# Shaping a minibinder for a winged helix-turn-helix regulator

The target is a winged helix-turn-helix transcriptional regulator from a Chloroflexota bacterium.

Target sequence: MPKHSDSGGHHHLRSRDLQLPNDQELLNVIRIFQALSDLTRAKVIFALTQGERSVNEIAAIVGASPSSVSHHLRRLRDAGLVEYHRHGNQIFYSIEDVHIAAILEEAQHHTEHTQFSAVHRAKRK

Starting binder sequence: MSKLEVVAAFAEEFLEVLREEGSDSPQARWVRKVARKAAEEEDVWSALLTLRFLVRQTERYVANSGPPHAGEFREVARRSKAFLARQ

Backbone model:
Amino acid sequence: MPKHSDSGGHHHLRSRDLQLPNDQELLNVIRIFQALSDLTRAKVIFALTQGERSVNEIAAIVGASPSSVSHHLRRLRDAGLVEYHRHGNQIFYSIEDVHIAAILEEAQHHTEHTQFSAVHRAKRK
Amino acid sequence: MSKLEVVAAFAEEFLEVLREEGSDSPQARWVRKVARKAAEEEDVWSALLTLRFLVRQTERYVANSGPPHAGEFREVARRSKAFLARQ
């Protein structure tokens, strides 16, 4: 009697022991990337990776109107990515989760090194 | 000392310099928020990430704002960077 001897990999799931995040964890990651799917909104959140800023400061950095920036900040706030604090008569926005700011800066830093490394390697040829 | 405890100790040094400075500028508030997060991290990966980010934010703060305690900020940052380089 041949046992069902196909090695379909079911009890060879050691290569599949790479633990996928559960669905909720992946949805949370997806939500972050969805918030970055607009170039202007991405510029707004990157402006905040270096400190708290008012709407007018963000607008100047991004090159967009204050009303457009306010719209994007509302989208980002609804996504849980930014918060605001009142200080005196001014409202300042910041990234809500410091880890998101750190990850975004690491991503930016990585793209700079990858582009520099590719250019440098090409010149050696 | 565990790596978590080392990161928390560095984070507390940054917080102490911020307390001595007493600034409530937007830039100082940001560095303080990052330092508090570094002190509160509960896993090593997050702690090292947040400490590295804290050093970077502190160096920007010193360069851009010229705070009165710049030398103390730089010294804590230097020691933190030396620790991070060994990880």
């Amino acid at each position: 009697m041949p046992k069902h001897s196909d090695s379909g990999g079911h009890h060879h799931l050691r290569s599949r022991d790479l633990q996928l995040p559960n669905d909720q964890e992946l949805l949370n990651v997806i939500r972050i990337f969805q918030a970055l799917s607009d170039l202007t909104r991405a510029k707004v959140i990157f402006a905040l990776t270096q400190g708290e800023r008012s709407v007018n400061e963000i607008a100047a950095i991004v090159g967009a109107s204050p009303s457009s920036v306010s719209h994007h900040l509302r989208r980002l706030r609804d996504a849980g990515l930014v918060e605001y604090h009142r200080h005196g008569n001014q409202i300042f926005y910041s990234i809500e989760d410091v880890h998101i700011a750190a990850i975004l800066e690491e991503a930016q830093h990585h793209t700079e090194h990858t582009q520099f490394s590719a250019v440098h390697r090409a010149k050696r040829k | 000392m565990s790596k978590l405890e080392v990161v928390a100790a560095f984070a507390e040094e940054f917080l102490e310099v911020l307390r001595e400075e007493g600034s409530d500028s937007p830039q100082a508030r940001w560095v303080r928020k990052v330092a508090r997060k570094a002190a509160e991290e509960e896993d090593v990966w997050s702690a090292l990430l947040t400490l590295r980010f804290l050093v970077r934010q502190t160096e920007r703060y010193v360069a851009n704002s010229g705070p009165p305690h710049a030398g103390e900020f730089r010294e804590v940052a230097r020691r933190s960077k030396a620790f991070l380089a060994r990880q």

Nothing here is measured at the bench: structures and outcomes alike are computer predictions.

## Around the target's His87 and Phe92

The first design makes three replacements in the binder, Pro26Ile, Lys37Leu and Arg56Ala, and is strongly disfavored by the calculation relative to the start. Originally, Pro26 rests against target Phe92, Lys37 lies along target Val98 and His99, and Arg56 forms salt bridges with target Glu105 and Glu106. The variant cannot be placed reliably, so its contacts are unknown. Alanine cannot supply those salt bridges, but any of the three changes could contribute.

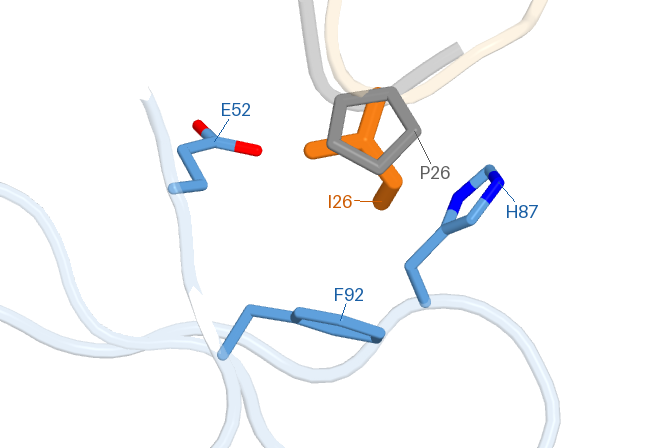
Binder replacement Pro26Ile, with the old side chain in gray, the new one in orange, and target Glu52, His87 and Phe92 in blue. In every panel, a dashed line is a polar contact in that particular model; the description keeps to bonds found in a majority of the models.

With Arg29Leu and Arg60Gln, again made from the starting binder, predicted binding is greatly reduced. Arg29 pairs with target Glu52 and hydrogen-bonds to target His87, while Arg60 leans on target Gln50 and pairs with target Glu105. No dependable arrangement emerges for the variant. Both replacements remove a positive charge facing a glutamate, which plausibly accounts for the loss.

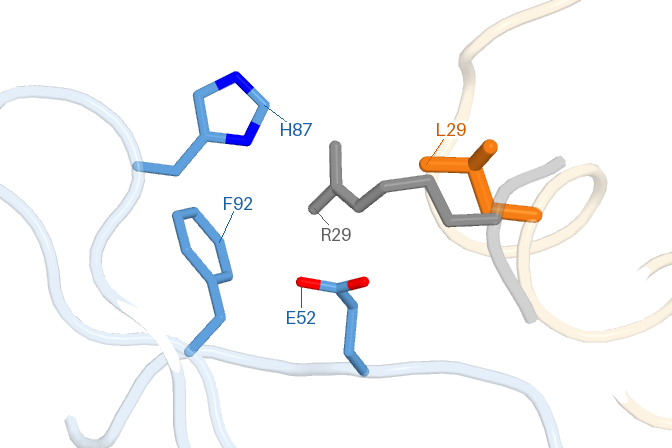
Binder replacement Arg29Leu beside target Glu52, His87 and Phe92.

Arg29His together with Phe53Leu underperforms in silico, so the starting binder remains the best design so far. The shorter His29 has no lasting contact with the target, and nearby binder residues Asp24 and Pro26 lose their respective links to target His87 and Phe92. Leu53 still meets target Val98, Ala101, Ala102 and Glu105, as phenylalanine does. The contacts point toward position 29, although the pair does not isolate it.

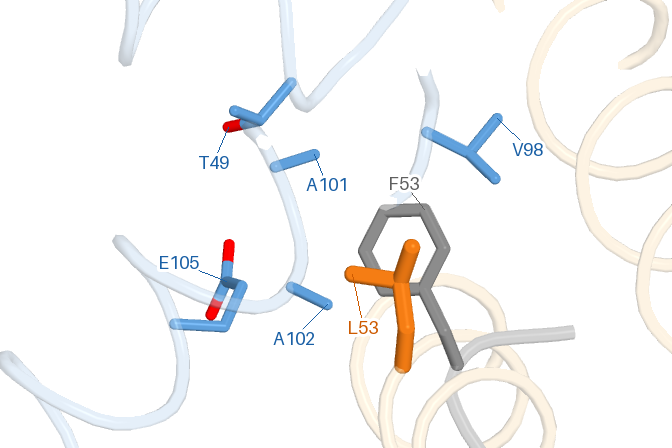
Binder replacement Phe53Leu among target Thr49, Val98, Ala101, Ala102 and Glu105.

## Between the target's Thr49 and its Val98 helix

The combination of Lys37Glu and Phe53Tyr is predicted to improve binding, and both replacements are carried forward. Tyr53 keeps the ring's contacts with the target helix and adds a hydrogen bond to the backbone of target Thr49. Tyrosine suits such a spot because it offers a flat packing surface with a polar tip. Glu37 stays against target Val98 and His99 and gains a hydrogen bond to that histidine. Either new bond, or both, may underlie the gain.

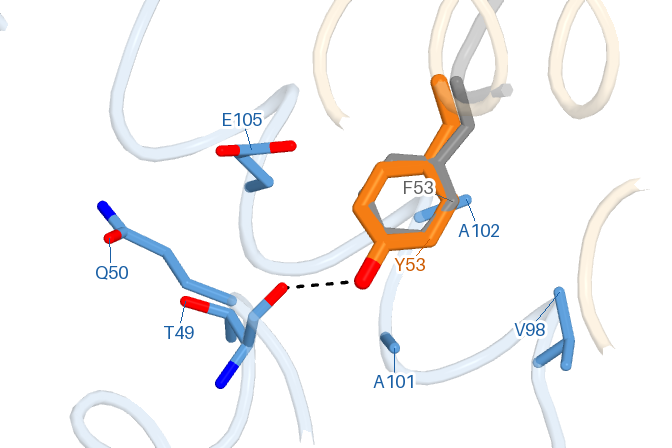
Binder replacement Phe53Tyr with target Thr49, Gln50, Val98, Ala101, Ala102 and Glu105.

Tyr53Lys, made alone, is predicted to impair binding severely compared with the best design so far. The tyrosine spans from target Thr49 to the helix bearing Ala101 and Ala102, whereas the lysine variant has no trustworthy placement. A flexible, charged chain is probably a poor substitute for a ring lying over small nonpolar residues. As the only change, position 53 is responsible here.

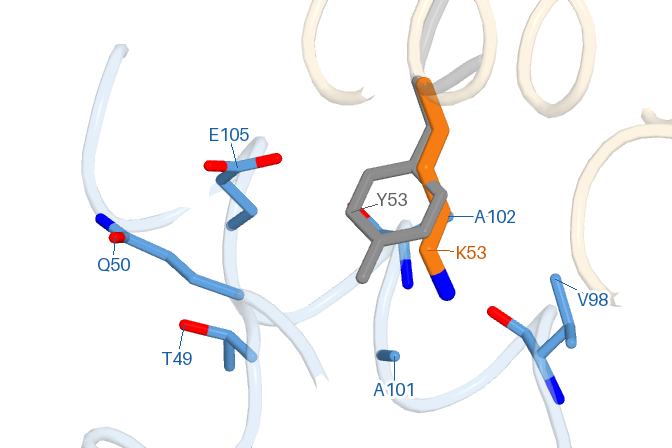
Binder replacement Tyr53Lys, laid onto the earlier design's pose, near target Thr49, Ala101, Ala102 and Glu105.

The calculation favors the single replacement Thr50Leu, which joins the best design so far. Thr50 only grazes target Val98 and His99, while leucine settles against both. Elsewhere, binder Gln57 gains contact with target Gln50, and binder Tyr53 gives up target Val98. The likely benefit is that a longer, nonpolar side chain fills space that threonine leaves open.

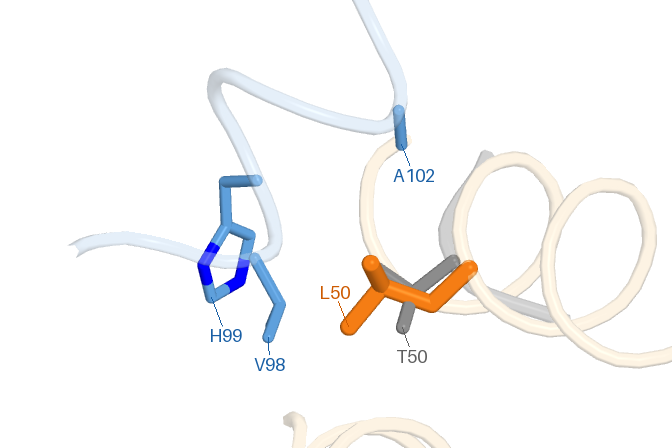
Binder replacement Thr50Leu facing target Val98, His99 and Ala102.

Gln57Ile paired with Phe73Trp underperforms in silico by a wide margin and is not kept. Gln57 touches target Gln50 and hydrogen-bonds to target Glu105, while Phe73, in the binder's fourth helix, has no regular contact with the target. The variant's position is too uncertain to read contacts from. Isoleucine cannot make that hydrogen bond, but bulky tryptophan might instead disturb the binder's own fold, so the cause remains open.

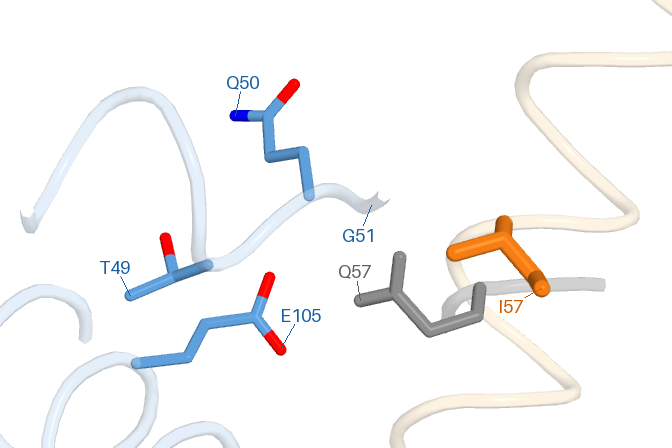
Binder replacement Gln57Ile, laid onto the earlier design's pose, with target Thr49, Gln50, Gly51 and Glu105.

## From the target's Glu83 to His99

When Lys33Glu and Arg52His are introduced, predicted binding is reduced. Lys33 forms a salt bridge with target Glu83, hydrogen-bonds to the backbone of target Glu96 and lies against target Val98. Glu33 retains only a faint touch on the valine, as might be expected of a negative charge placed opposite another. Arg52 merely brushes target Glu106, and His52 loses even that, so the charge reversal seems the likelier cause.

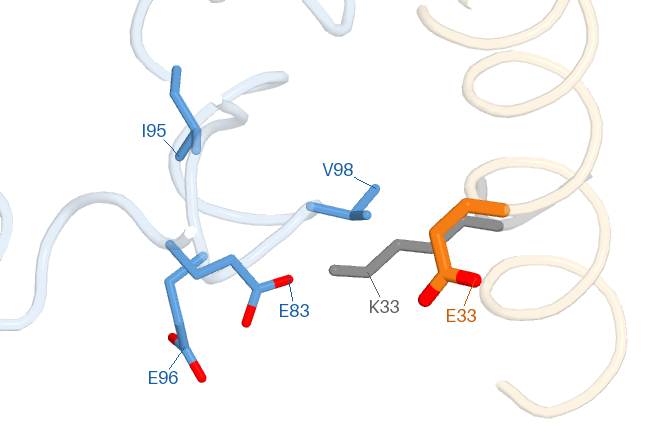
Binder replacement Lys33Glu near target Glu83, Ile95, Glu96 and Val98.

A design with Glu41Lys and Tyr53Met is heavily disfavored by the calculation, leaving the best design so far unchanged. Glu41 hydrogen-bonds to target His99, and Tyr53 links the target's Thr49 backbone with its Ala101, Ala102 and Glu105. The variant yields no reliable complex. Methionine is nonpolar but has neither ring nor hydroxyl, and lysine reverses the charge beside the histidine; either could matter.

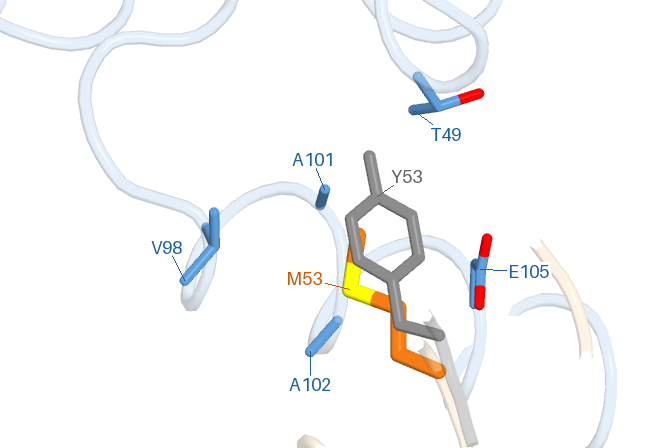
Binder replacement Tyr53Met among target Thr49, Val98, Ala101, Ala102 and Glu105.

Next come Lys33Arg, Glu37Ala and Gln57Ile, which together outperform the best design so far in silico and are all carried forward. Arg33 preserves lysine's interactions with target Glu83, Glu96 and Val98. Ala37 has less contact with target Val98 than glutamate does, and Ile57 trades target Gln50 and Glu105 for a light touch on Thr49. Meanwhile, binder Pro26 gains packing against target Glu52, and binder Arg56 against target Glu105. These shifts do not clearly explain the gain. Isoleucine is evidently tolerated at 57 here, which casts suspicion on Phe73Trp in the earlier pair.

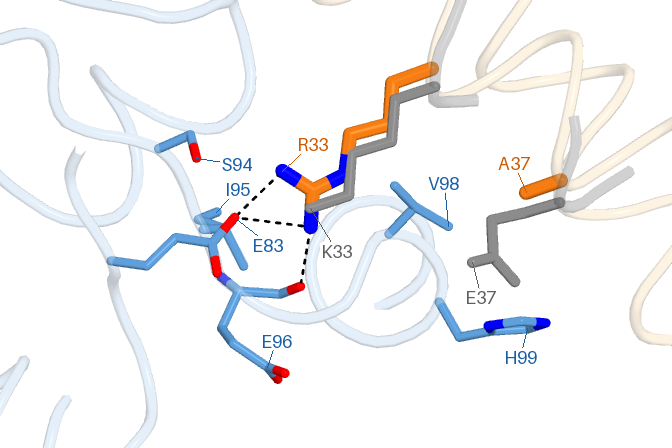
Binder replacements Lys33Arg and Glu37Ala with target Glu83, Glu96, Val98 and His99.

## The target's Thr49 to Glu52 stretch and its neighbors

Tyr53His with Arg60Glu is predicted to impair binding. His53 keeps the bond to the target's Thr49 backbone and adds one to target Glu105, but the smaller ring no longer nestles against target Thr49 or Ala101. Glu60 loses arginine's salt bridge to target Glu105 and its hydrogen bond to target Gln50, which it now scarcely reaches. Reduced packing and an added negative charge near an acidic patch are both plausible costs.

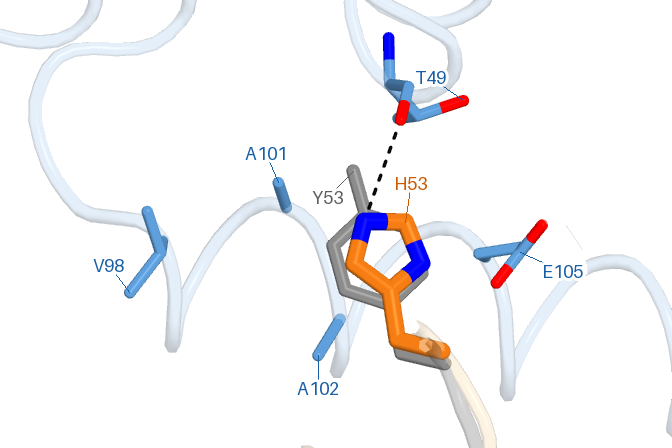
Binder replacement Tyr53His beside target Thr49, Val98, Ala101, Ala102 and Glu105.

Arg29Tyr and Tyr53Phe give a design that is disfavored by the calculation. Tyr29 lies against target Glu52, His85 and His87, but lacks arginine's salt bridge and hydrogen bond. Phe53 still covers target Ala101, Ala102 and Glu105 while losing its hold on target Thr49. At both positions much of the packing survives and the polar bonds vanish, suggesting that covering this surface is not enough.

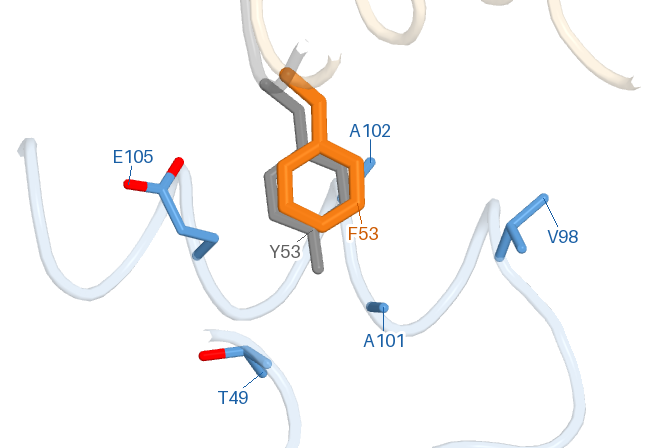
Binder replacement Tyr53Phe with target Thr49, Val98, Ala101, Ala102 and Glu105.

For Arg29Ser plus Leu49Tyr, predicted binding is reduced. Serine hardly reaches target Glu52 and His87, the partners of Arg29, and binder Asp24 loses its bond to that histidine. Leu49 fits against target Ala102, Ile103 and Glu106, whereas Tyr49 only skims the alanine. A larger side chain need not make more contact, perhaps here because a rigid ring cannot occupy the space as leucine does.

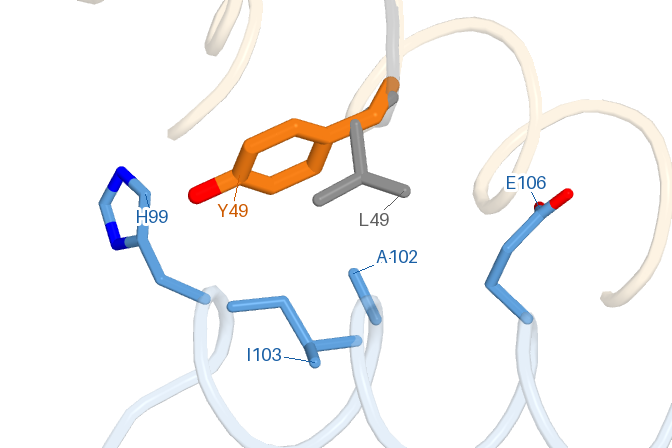
Binder replacement Leu49Tyr facing target His99, Ala102, Ile103 and Glu106.

The triple replacement Arg29Asn, Trp30Phe and Arg33Leu greatly underperforms in silico. Asn29 lets go of target Glu52 and His87. Trp30 spreads across target Gly51, Glu52, Ser94, Ile95 and Val98, while the smaller Phe30 makes only glancing contact with target Leu48, Thr49 and Gly51. Leu33 keeps target Val98 but cannot bond to target Glu83 or the Glu96 backbone. The large drop probably reflects several losses along the binder's second helix at once.

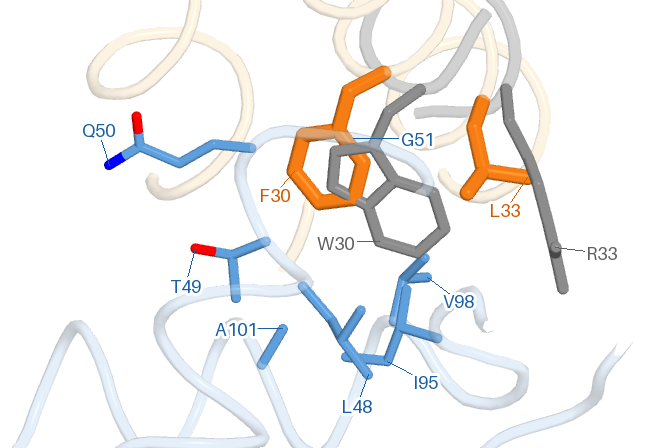
Binder replacements Trp30Phe and Arg33Leu near target Leu48, Thr49, Gly51, Ile95 and Val98.

## Along the target helix from His99 to His109

Glu41Tyr combined with Leu49Ile is disfavored by the calculation. Tyr41 rests against target His99 in place of glutamate's hydrogen bond. Ile49 keeps target Ala102 but misses Ile103 and Glu106 on the same helix. Isoleucine matches leucine in size yet branches closer to the backbone, which may limit its reach. The two effects cannot be separated.

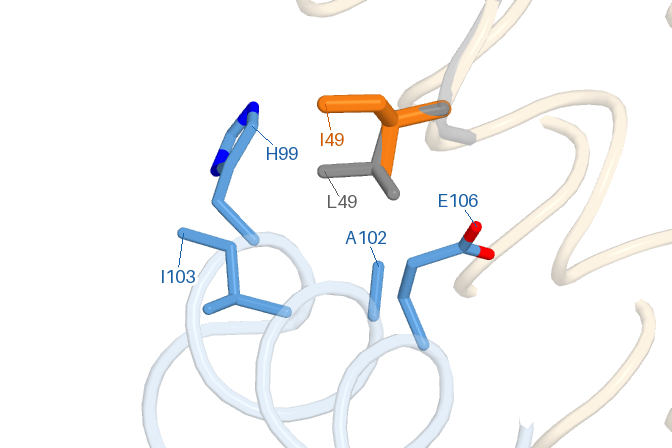
Binder replacement Leu49Ile beside target His99, Ala102, Ile103 and Glu106.

Asp24Gly, Arg56Pro and Arg60Ser are together predicted to impair binding. Gly24 loses the hydrogen bond to target His87. Arg56 pairs with target Glu105 and Glu106 and contacts target His109, while Pro56 just brushes target Gln50 and Glu105. Ser60 likewise gives up a salt bridge to target Glu105 and most contact with target Gln50. Lost charge pairing is a likely cause, and proline may also strain the binder's third helix.

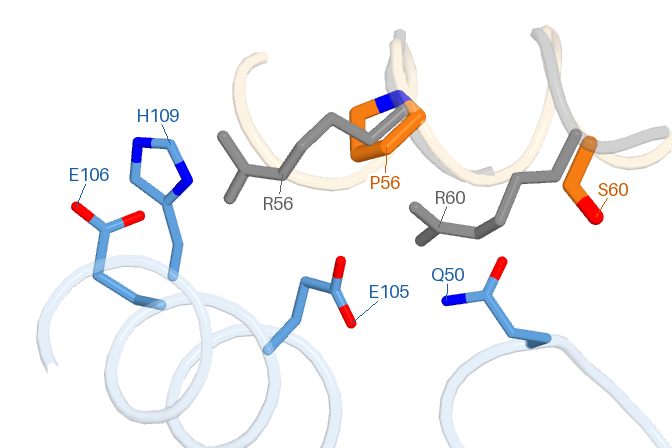
Binder replacements Arg56Pro and Arg60Ser with target Gln50, Glu105, Glu106 and His109.

## The interface as a whole

The best design overall carries Lys33Arg, Lys37Ala (by way of glutamate), Thr50Leu, Phe53Tyr and Gln57Ile. Its predicted binding is greatly improved over the start, and its interface is modelled with confidence.

Final binder sequence: MSKLEVVAAFAEEFLEVLREEGSDSPQARWVRRVARAAAEEEDVWSALLLLRYLVRITERYVANSGPPHAGEFREVARRSKAFLARQ

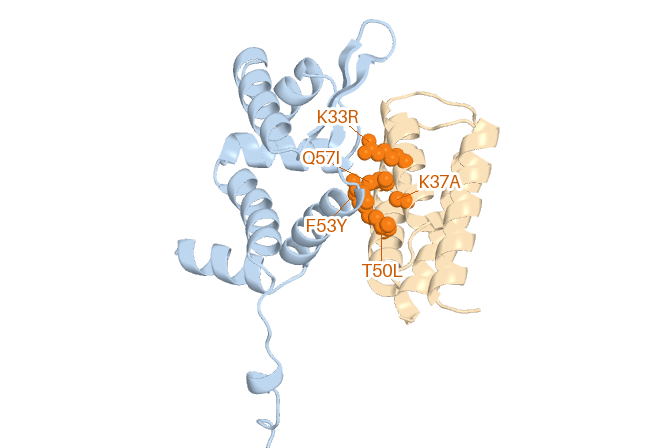
The whole final complex, with the target in pale blue, the binder in pale orange and side chains that differ from the start as orange spheres.

The predictions favor a binder with a closely fitted, largely nonpolar center. Leucines at binder positions 49 and 50 cover the target helix from Val98 to Glu106, and tryptophan at 30 spans from the target's Gly51 loop to its Val98. Tyrosine at 53 lies over target Ala101 and Ala102 while bonding to the target's Thr49 backbone. The evidence is firmest at 50 and 53, the only positions changed alone.

Around that center, the calculation favors long, positive side chains facing the target's glutamates: binder Arg29 for target Glu52, arginine or lysine at 33 for target Glu83, and binder Arg52, Arg56 and Arg60 for the target's Glu105 and Glu106 patch. Binder Asp24 and Glu41 add hydrogen bonds to target His87 and His99, respectively. Positions 37 and 57 appear more permissive, contributing little contact in the final design.

The predictions argue against neutralizing or reversing those positive charges, putting lysine at 53 or removing its ring or hydroxyl, shrinking Trp30, and reshaping Leu49. Most of these cautions come from combined replacements, so each position's share remains an inference.